Designing a nanobody against a Suppressor of fused domain protein

The target is a Suppressor of fused domain protein from Micrococcaceae, and its site poses a problem of mixed chemistry. Across helix, strand and loop, hydrophobic side chains lie beside charged groups and polar backbone. A binder must cover the oily parts without stranding polar atoms away from water.

Target sequence: MAHLVEHLEQYLGTIAVGWSKDADGHPQHAQVIRLVDGPIEGVTSYSTLGLSRYPLAVPGKASVRMELLIMVRSGHFERFVPSILQQLVDGVIHQGRAPLRGEVIGPWGPLDPDTGLEAFYFGIPVYQPKAFATCEDPEGPIVISWLMPLYPAEAGFVSTHGWPALEDLLAEHDPDLTDWRRPSLPVHTI

Starting nanobody: DVQLVESGGGLVQPGGSLRLSCAASGFTSSIILMGWFRQAPGKEREFIGAIRRFPGVPYYAISERGRFTISRDNSKNTLYLQMNSLRPEDTAVYYCAAIVNIWGRSPREESYDYWGQGTLVTVSS

Numbering runs sequentially along each chain, not by an antibody scheme. All structures and outcomes here are computed predictions, and real binding may differ.

Initially, the binder's Ile32 and Leu33 in CDR1 and Arg52 in CDR2 gather around target Trp108, while Ile102 and Trp103 in CDR3 meet target Ile105. Each round alters the current lead, the best design so far, and its substitutions carry forward only if the result ranks higher.

Round 1 makes p.Leu33Phe in CDR1 and p.Arg53His in CDR2, and the design ranks far lower. Leu33 had rested on target Trp108, and Arg53 had formed a salt bridge with target Asp24. The variant has no reliable modelled pose, so crowding by phenylalanine and loss of charge remain guesses.

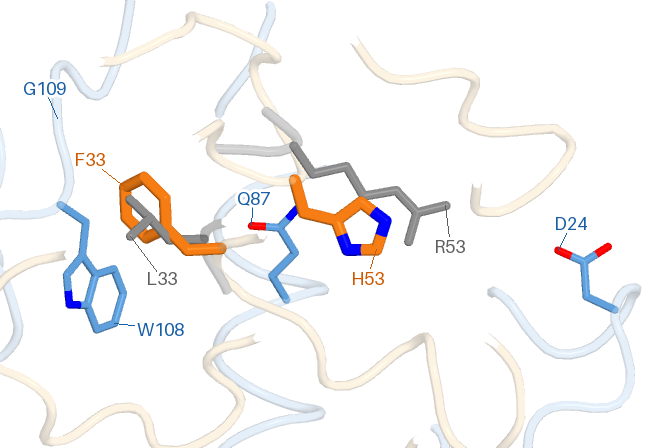
Substitutions p.Arg53His and p.Leu33Phe, with old side chains gray, new ones orange, and target Asp24, Gln87 and Trp108 blue. Throughout, dashed lines are the polar contacts of just the one model drawn; only those that persist from model to model count as bonds in the text.

Round 2 pairs p.Pro55Asn in CDR2 with p.Pro107Tyr in CDR3 and ranks lower. Binder Pro55 had lain against target Phe80 and the loop from Pro110 to Pro113, while binder Pro107 had no stable partner. The variant cannot be placed with confidence, so contacts offer no explanation.

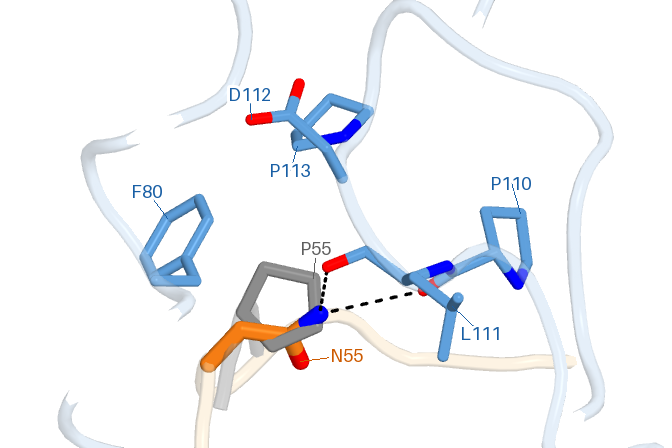
Substitution p.Pro55Asn beside target Phe80 and Pro110 to Pro113.

With p.Arg52Asn in CDR2 and p.Arg105Asn in CDR3, round 3 ranks higher and becomes the current lead. Arg52 had leaned on target Trp108, whereas Asn52 hydrogen-bonds to the backbone of target Trp108 and Pro110. Asn105 gives up arginine's hydrogen bond to target Ser159, and CDR1 loses some hold on the helix. A short amide pairing with loop backbone plausibly outweighs these losses, though neither substitution is tested alone.

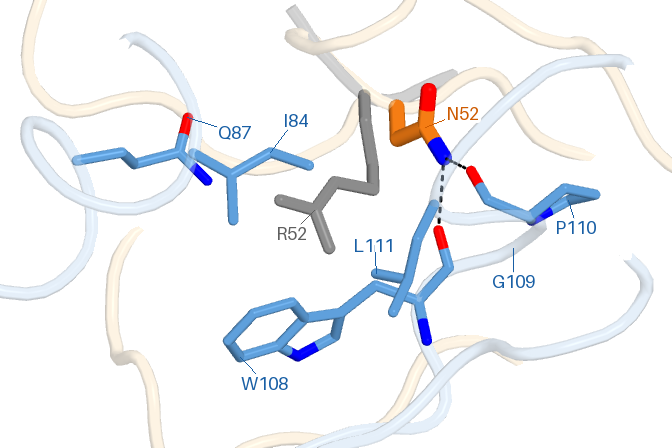
Substitution p.Arg52Asn beside target Trp108, Gly109 and Pro110.

Round 4 brings p.Asn101Thr and p.Ile102Leu to CDR3, and the result ranks lower. Either residue at 101 only grazes target Gln95. Leu102 keeps target Val92 and Trp108 but trades Gly91 for Ile105, a modest exchange that does not clearly explain the drop.

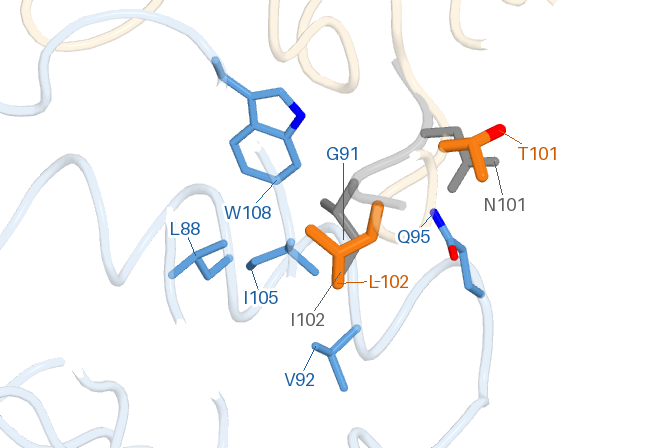
Substitutions p.Ile102Leu and p.Asn101Thr near target Gly91, Val92, Gln95 and Ile105.

Round 5, combining p.Phe27Val in CDR1 with p.Trp103Val in CDR3, ranks far lower. Position 27 has no lasting contact either way. Val103 retains target Arg97, Pro99 and Glu103 but misses Ile105 and Phe122, and binder Gly104 loses its backbone hydrogen bond to target Trp108. New contacts elsewhere apparently cannot replace the broad indole, although Phe27 might also matter by supporting its own loop.

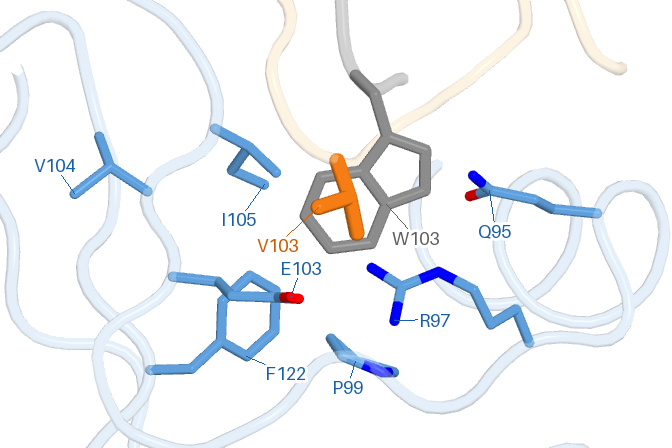
Substitution p.Trp103Val among target Arg97, Pro99, Ile105 and Phe122.

In round 6, p.Arg53Gly and p.Pro55Asn in CDR2 give a design that ranks higher and takes over as the current lead. Arg53 had by now only brushed the target, while Gly53 hydrogen-bonds through its backbone to target Gln87. Asn55 keeps proline's contact with target Phe80 and bonds to the backbone of Pro110 and Leu111, supplying a donor that proline lacks. Binder Ser29 and Ser30 also engage the helix. Since Asn55 appeared in round 2 as well, its value may depend on the accompanying residues.

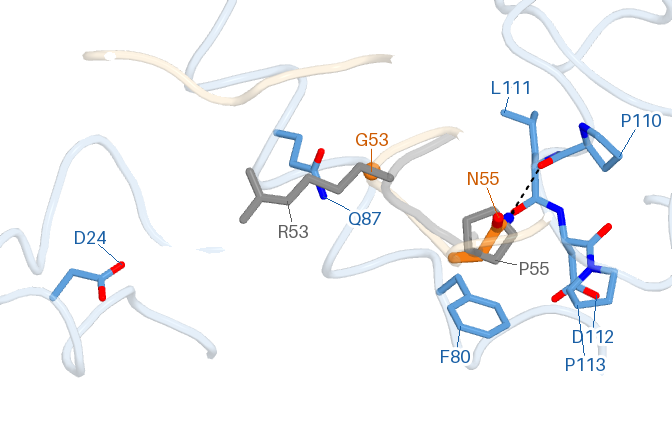
Substitutions p.Pro55Asn and p.Arg53Gly with target Phe80, Gln87, Pro110 and Leu111.

Round 7 tries p.Val57Met in CDR2 and p.Trp103Tyr in CDR3 and ranks about level, leaving the current lead in place. Met57 covers target Pro110 and Pro113 as valine did. Tyr103 keeps target Arg97, Pro99 and Ile105, adds Gln95 and bonds to the Arg97 backbone, but binder Gly104 and Ser106 lose backbone hydrogen bonds. Another aromatic ring seems acceptable here.

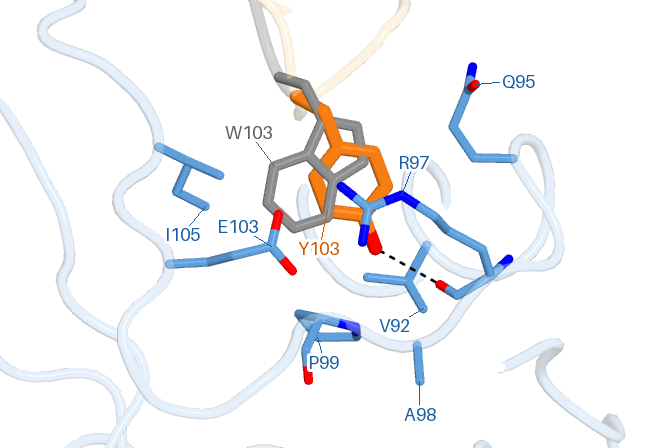
Substitution p.Trp103Tyr among target Gln95, Arg97, Pro99 and Ile105.

Round 8 introduces p.Gly53Glu and p.Asn105Asp, and it ranks lower. Glu53 preserves the backbone bond to target Gln87, but Asp105 loosens from target Gly106 and Pro107, and binder Ile32 leaves Gln87. Neither carboxylate finds a salt bridge, so the cost of shedding water may go unpaid.

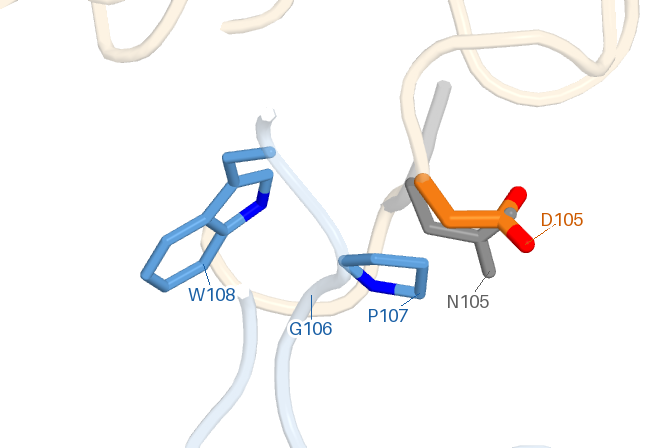
Substitution p.Asn105Asp beside target Gly106, Pro107 and Trp108.

After p.Ser29His in CDR1 and p.Phe54Leu in CDR2, round 9 ranks lower. His29 touches target His94 as serine did. Leu54 retains target Ile84, Gln87 and Trp108, but loses Leu111 and the backbone hydrogen bond to Ser83. The smaller side chain probably fills this largely hydrophobic space between helix and loop less well.

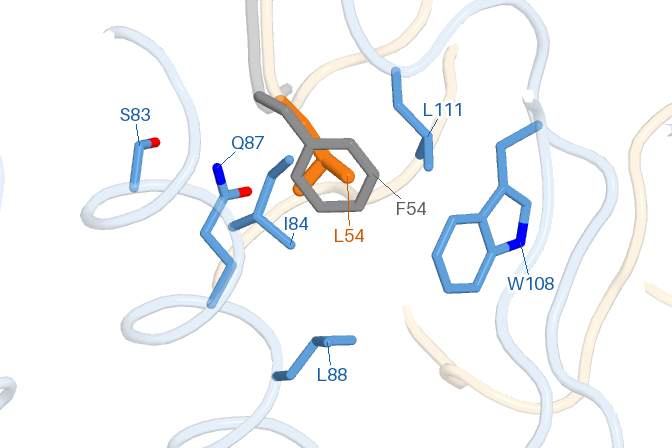
Substitution p.Phe54Leu among target Ser83, Ile84, Trp108 and Leu111.

Round 10 makes p.Phe54Trp and p.Asn101Asp, which together rank lower. Trp54 keeps phenylalanine's packing partners and bonds to the backbone of target Leu111, but the bond to target Ser83 disappears. Asp101, like asparagine, scarcely reaches target Gln95. Either an oversized ring or an unpaired charge could be responsible.

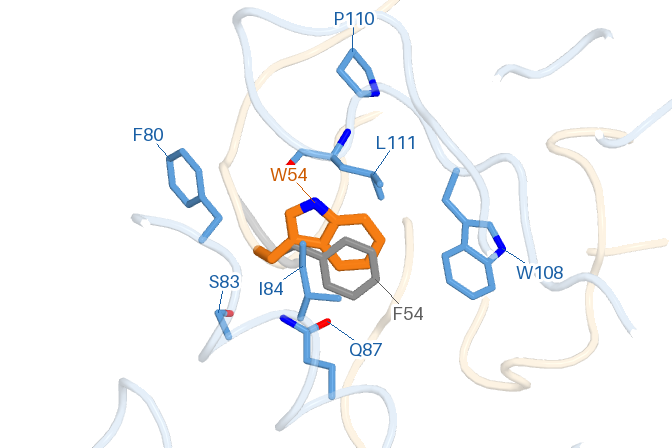
Substitution p.Phe54Trp among target Ser83, Ile84, Gln87 and Leu111.

Round 11 combines p.Leu33Asp with p.Ile102Leu and ranks about the same, so neither is kept. Asp33 nearly lets go of target Trp108, while Leu102 gains target Trp108 and Leu88 and loses Gly91. These effects may cancel, or both may be small.

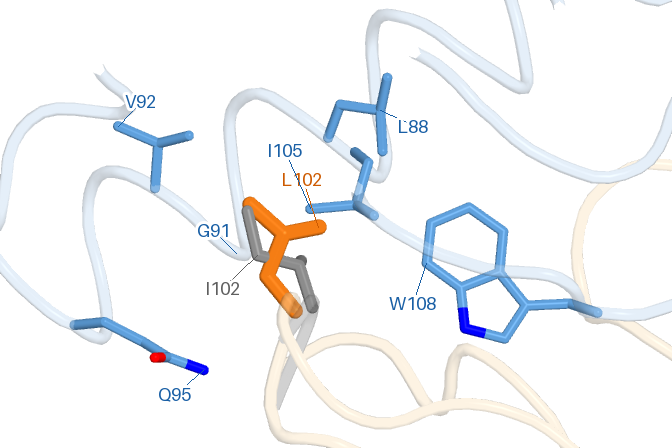
Substitution p.Ile102Leu among target Leu88, Val92, Ile105 and Trp108.

In round 12, p.Ser29His and p.Asn105Gln leave the rank essentially unchanged, and the current lead stays. His29 adds a hydrogen bond to target His94, while Gln105 holds target Pro107 but releases Gly106. Histidine's apparent harmlessness here points toward Leu54 as the liability in round 9.

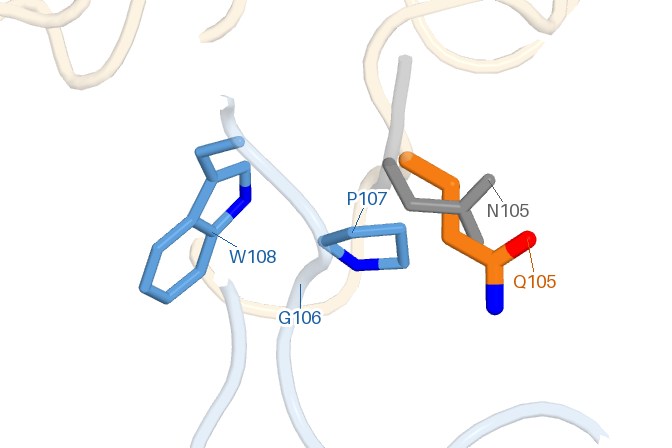
Substitution p.Asn105Gln beside target Gly106, Pro107 and Trp108.

Round 13 joins p.Leu33Val to p.Pro107Tyr, ranks higher and supplies the new current lead. Val33 still contacts target Trp108. Where the binder's proline had no steady partner, Tyr107 lies on target Pro107 and hydrogen-bonds to target Glu118. Binder Asn52 also gains packing on target Trp108, and binder Tyr59 bonds to that residue's backbone. Tyrosine's ring and hydroxyl plausibly extend the interface, although Val33 may contribute, and round 2 shows that Tyr107 does not guarantee a gain.

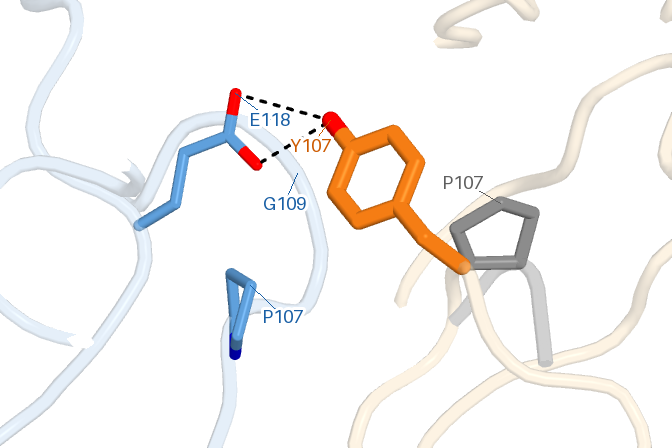
Substitution p.Pro107Tyr near target Pro107, Gly109 and Glu118.

Round 14 places p.Ile102Tyr and p.Ser106Trp in CDR3, and the design ranks far lower. Tyr102 exchanges target Leu88 for Val92 and Gln95 and gains a backbone bond to Trp108. Trp106 spreads over target Pro107 to Pro110, keeping the backbone pairing but sacrificing serine's side-chain hydrogen bond. Binder Asn52 and Tyr59 lose contacts with target Trp108, suggesting that the added bulk displaces CDR2.

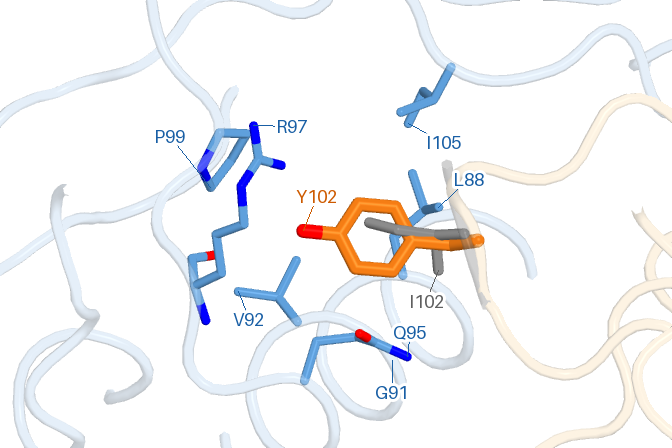
Substitution p.Ile102Tyr among target Leu88, Gly91, Val92 and Gln95.

With p.Ser30Ile in CDR1 and p.Tyr107Arg in CDR3, round 15 ranks lower. Ile30 touches target Gln87 and Asp90 but lacks serine's side-chain and backbone hydrogen bonds to Asp90. Arg107 forfeits target Pro107 and Glu118, despite a charge complementary to the glutamate. Either loss could account for the result.

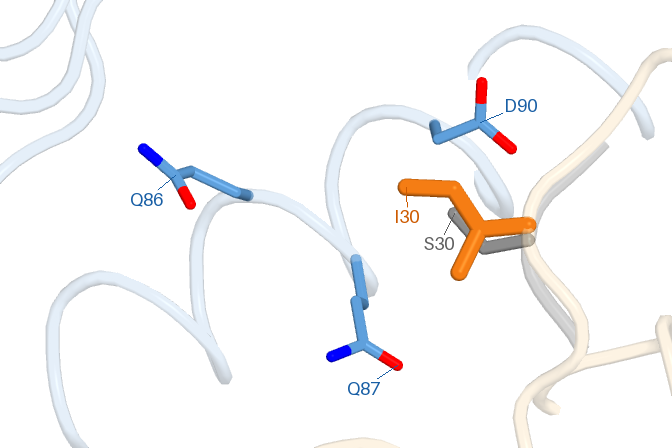
Substitution p.Ser30Ile beside target Gln86, Gln87 and Asp90.

Round 16 carries p.Ile102Tyr and p.Asn105Ile and ranks lower. Tyr102 keeps isoleucine's partners, adding target Val92 and a backbone bond to Trp108, and Ile105 stays on target Pro107. However, binder Tyr107 parts from target Glu118, and binder Ile32 from target Gln87. Local gains seem to come at the expense of fit elsewhere.

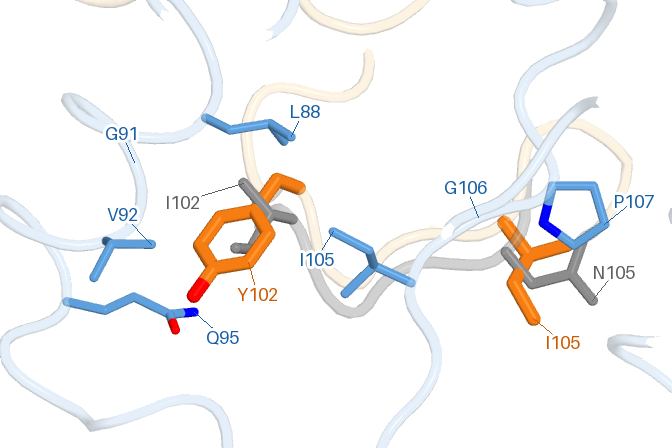
Substitutions p.Ile102Tyr and p.Asn105Ile with target Leu88, Val92, Ile105 and Pro107.

For round 17, the substitutions are p.Ser30Ile and p.Asn105Pro, and the variant ranks lower. Ile30 retains the backbone bond to target Asp90 but has no hydroxyl to offer it. Pro105 only skims target Pro107, where asparagine had packed, and hydrogen bonds from binder Gly104 to target Trp108 and binder Tyr107 to target Glu118 vanish. Proline's constrained backbone may reshape CDR3.

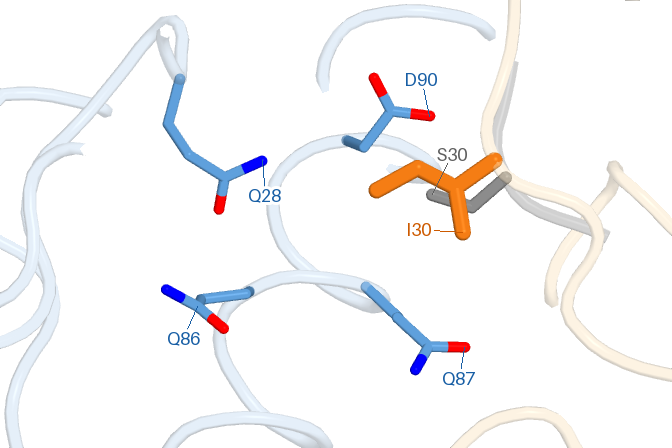
Substitution p.Ser30Ile near target Gln28, Gln87 and Asp90.

Round 18 restores starting residues through p.Asn105Arg and p.Tyr107Pro, and it ranks lower. Arg105 regains its hydrogen bond to target Ser159, but the proline abandons target Pro107 and Glu118, and binder Ser106 loses its side-chain bond to the target backbone. This fits a useful role for Tyr107 without isolating it.

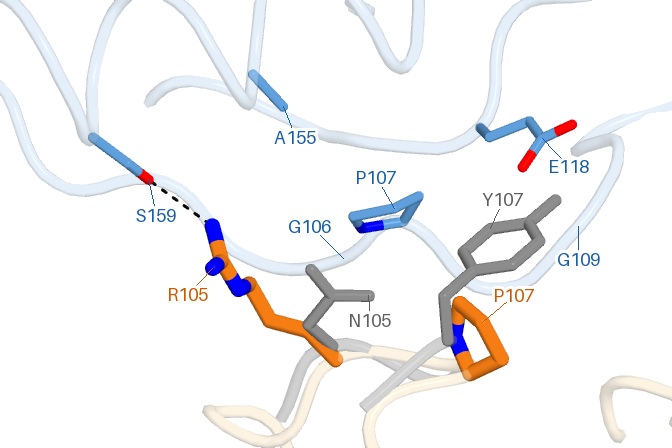
Substitutions p.Asn105Arg and p.Tyr107Pro near target Pro107, Glu118 and Ser159.

The best design is that of round 13, carrying p.Leu33Val, p.Arg52Asn, p.Arg53Gly, p.Pro55Asn, p.Arg105Asn and p.Pro107Tyr. It ranks far higher than the start, and its interface is predicted with confidence.

Final nanobody: DVQLVESGGGLVQPGGSLRLSCAASGFTSSIIVMGWFRQAPGKEREFIGAINGFNGVPYYAISERGRFTISRDNSKNTLYLQMNSLRPEDTAVYYCAAIVNIWGNSYREESYDYWGQGTLVTVSS

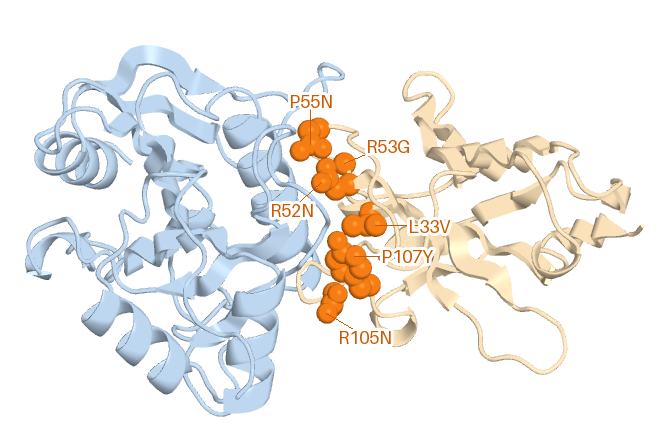
The final complex, with the target pale blue, the binder pale orange and side chains that differ from the start as orange spheres.

For this target, the predictions favor hydrophobic anchors surrounded by compact hydrogen-bonding residues. Binder Phe54 fits among target Ile84, Trp108 and Leu111, with the aliphatic binder residues 32 and 33 also meeting Trp108. Near target Ile105, binder position 102 suits a branched aliphatic side chain and 103 a large aromatic one, tryptophan or tyrosine. Tyrosine at binder 107 offers both a ring for target Pro107 and a hydroxyl for Glu118.

Around these anchors, the favored binder uses Asn52, Asn55, Tyr59 and Ser106 to satisfy the target's loop backbone, with Gly53 facing target Gln87, Ser30 facing target Asp90 and a neutral amide at 105. The predictions disfavor designs that resize Phe54, shrink 103 to valine, put bulky rings at 102 or 106, remove the hydroxyl at 30 or place acids at 53, 101 or 105. Because substitutions come in pairs throughout, each preference is an inference that may depend on the rest of the binder.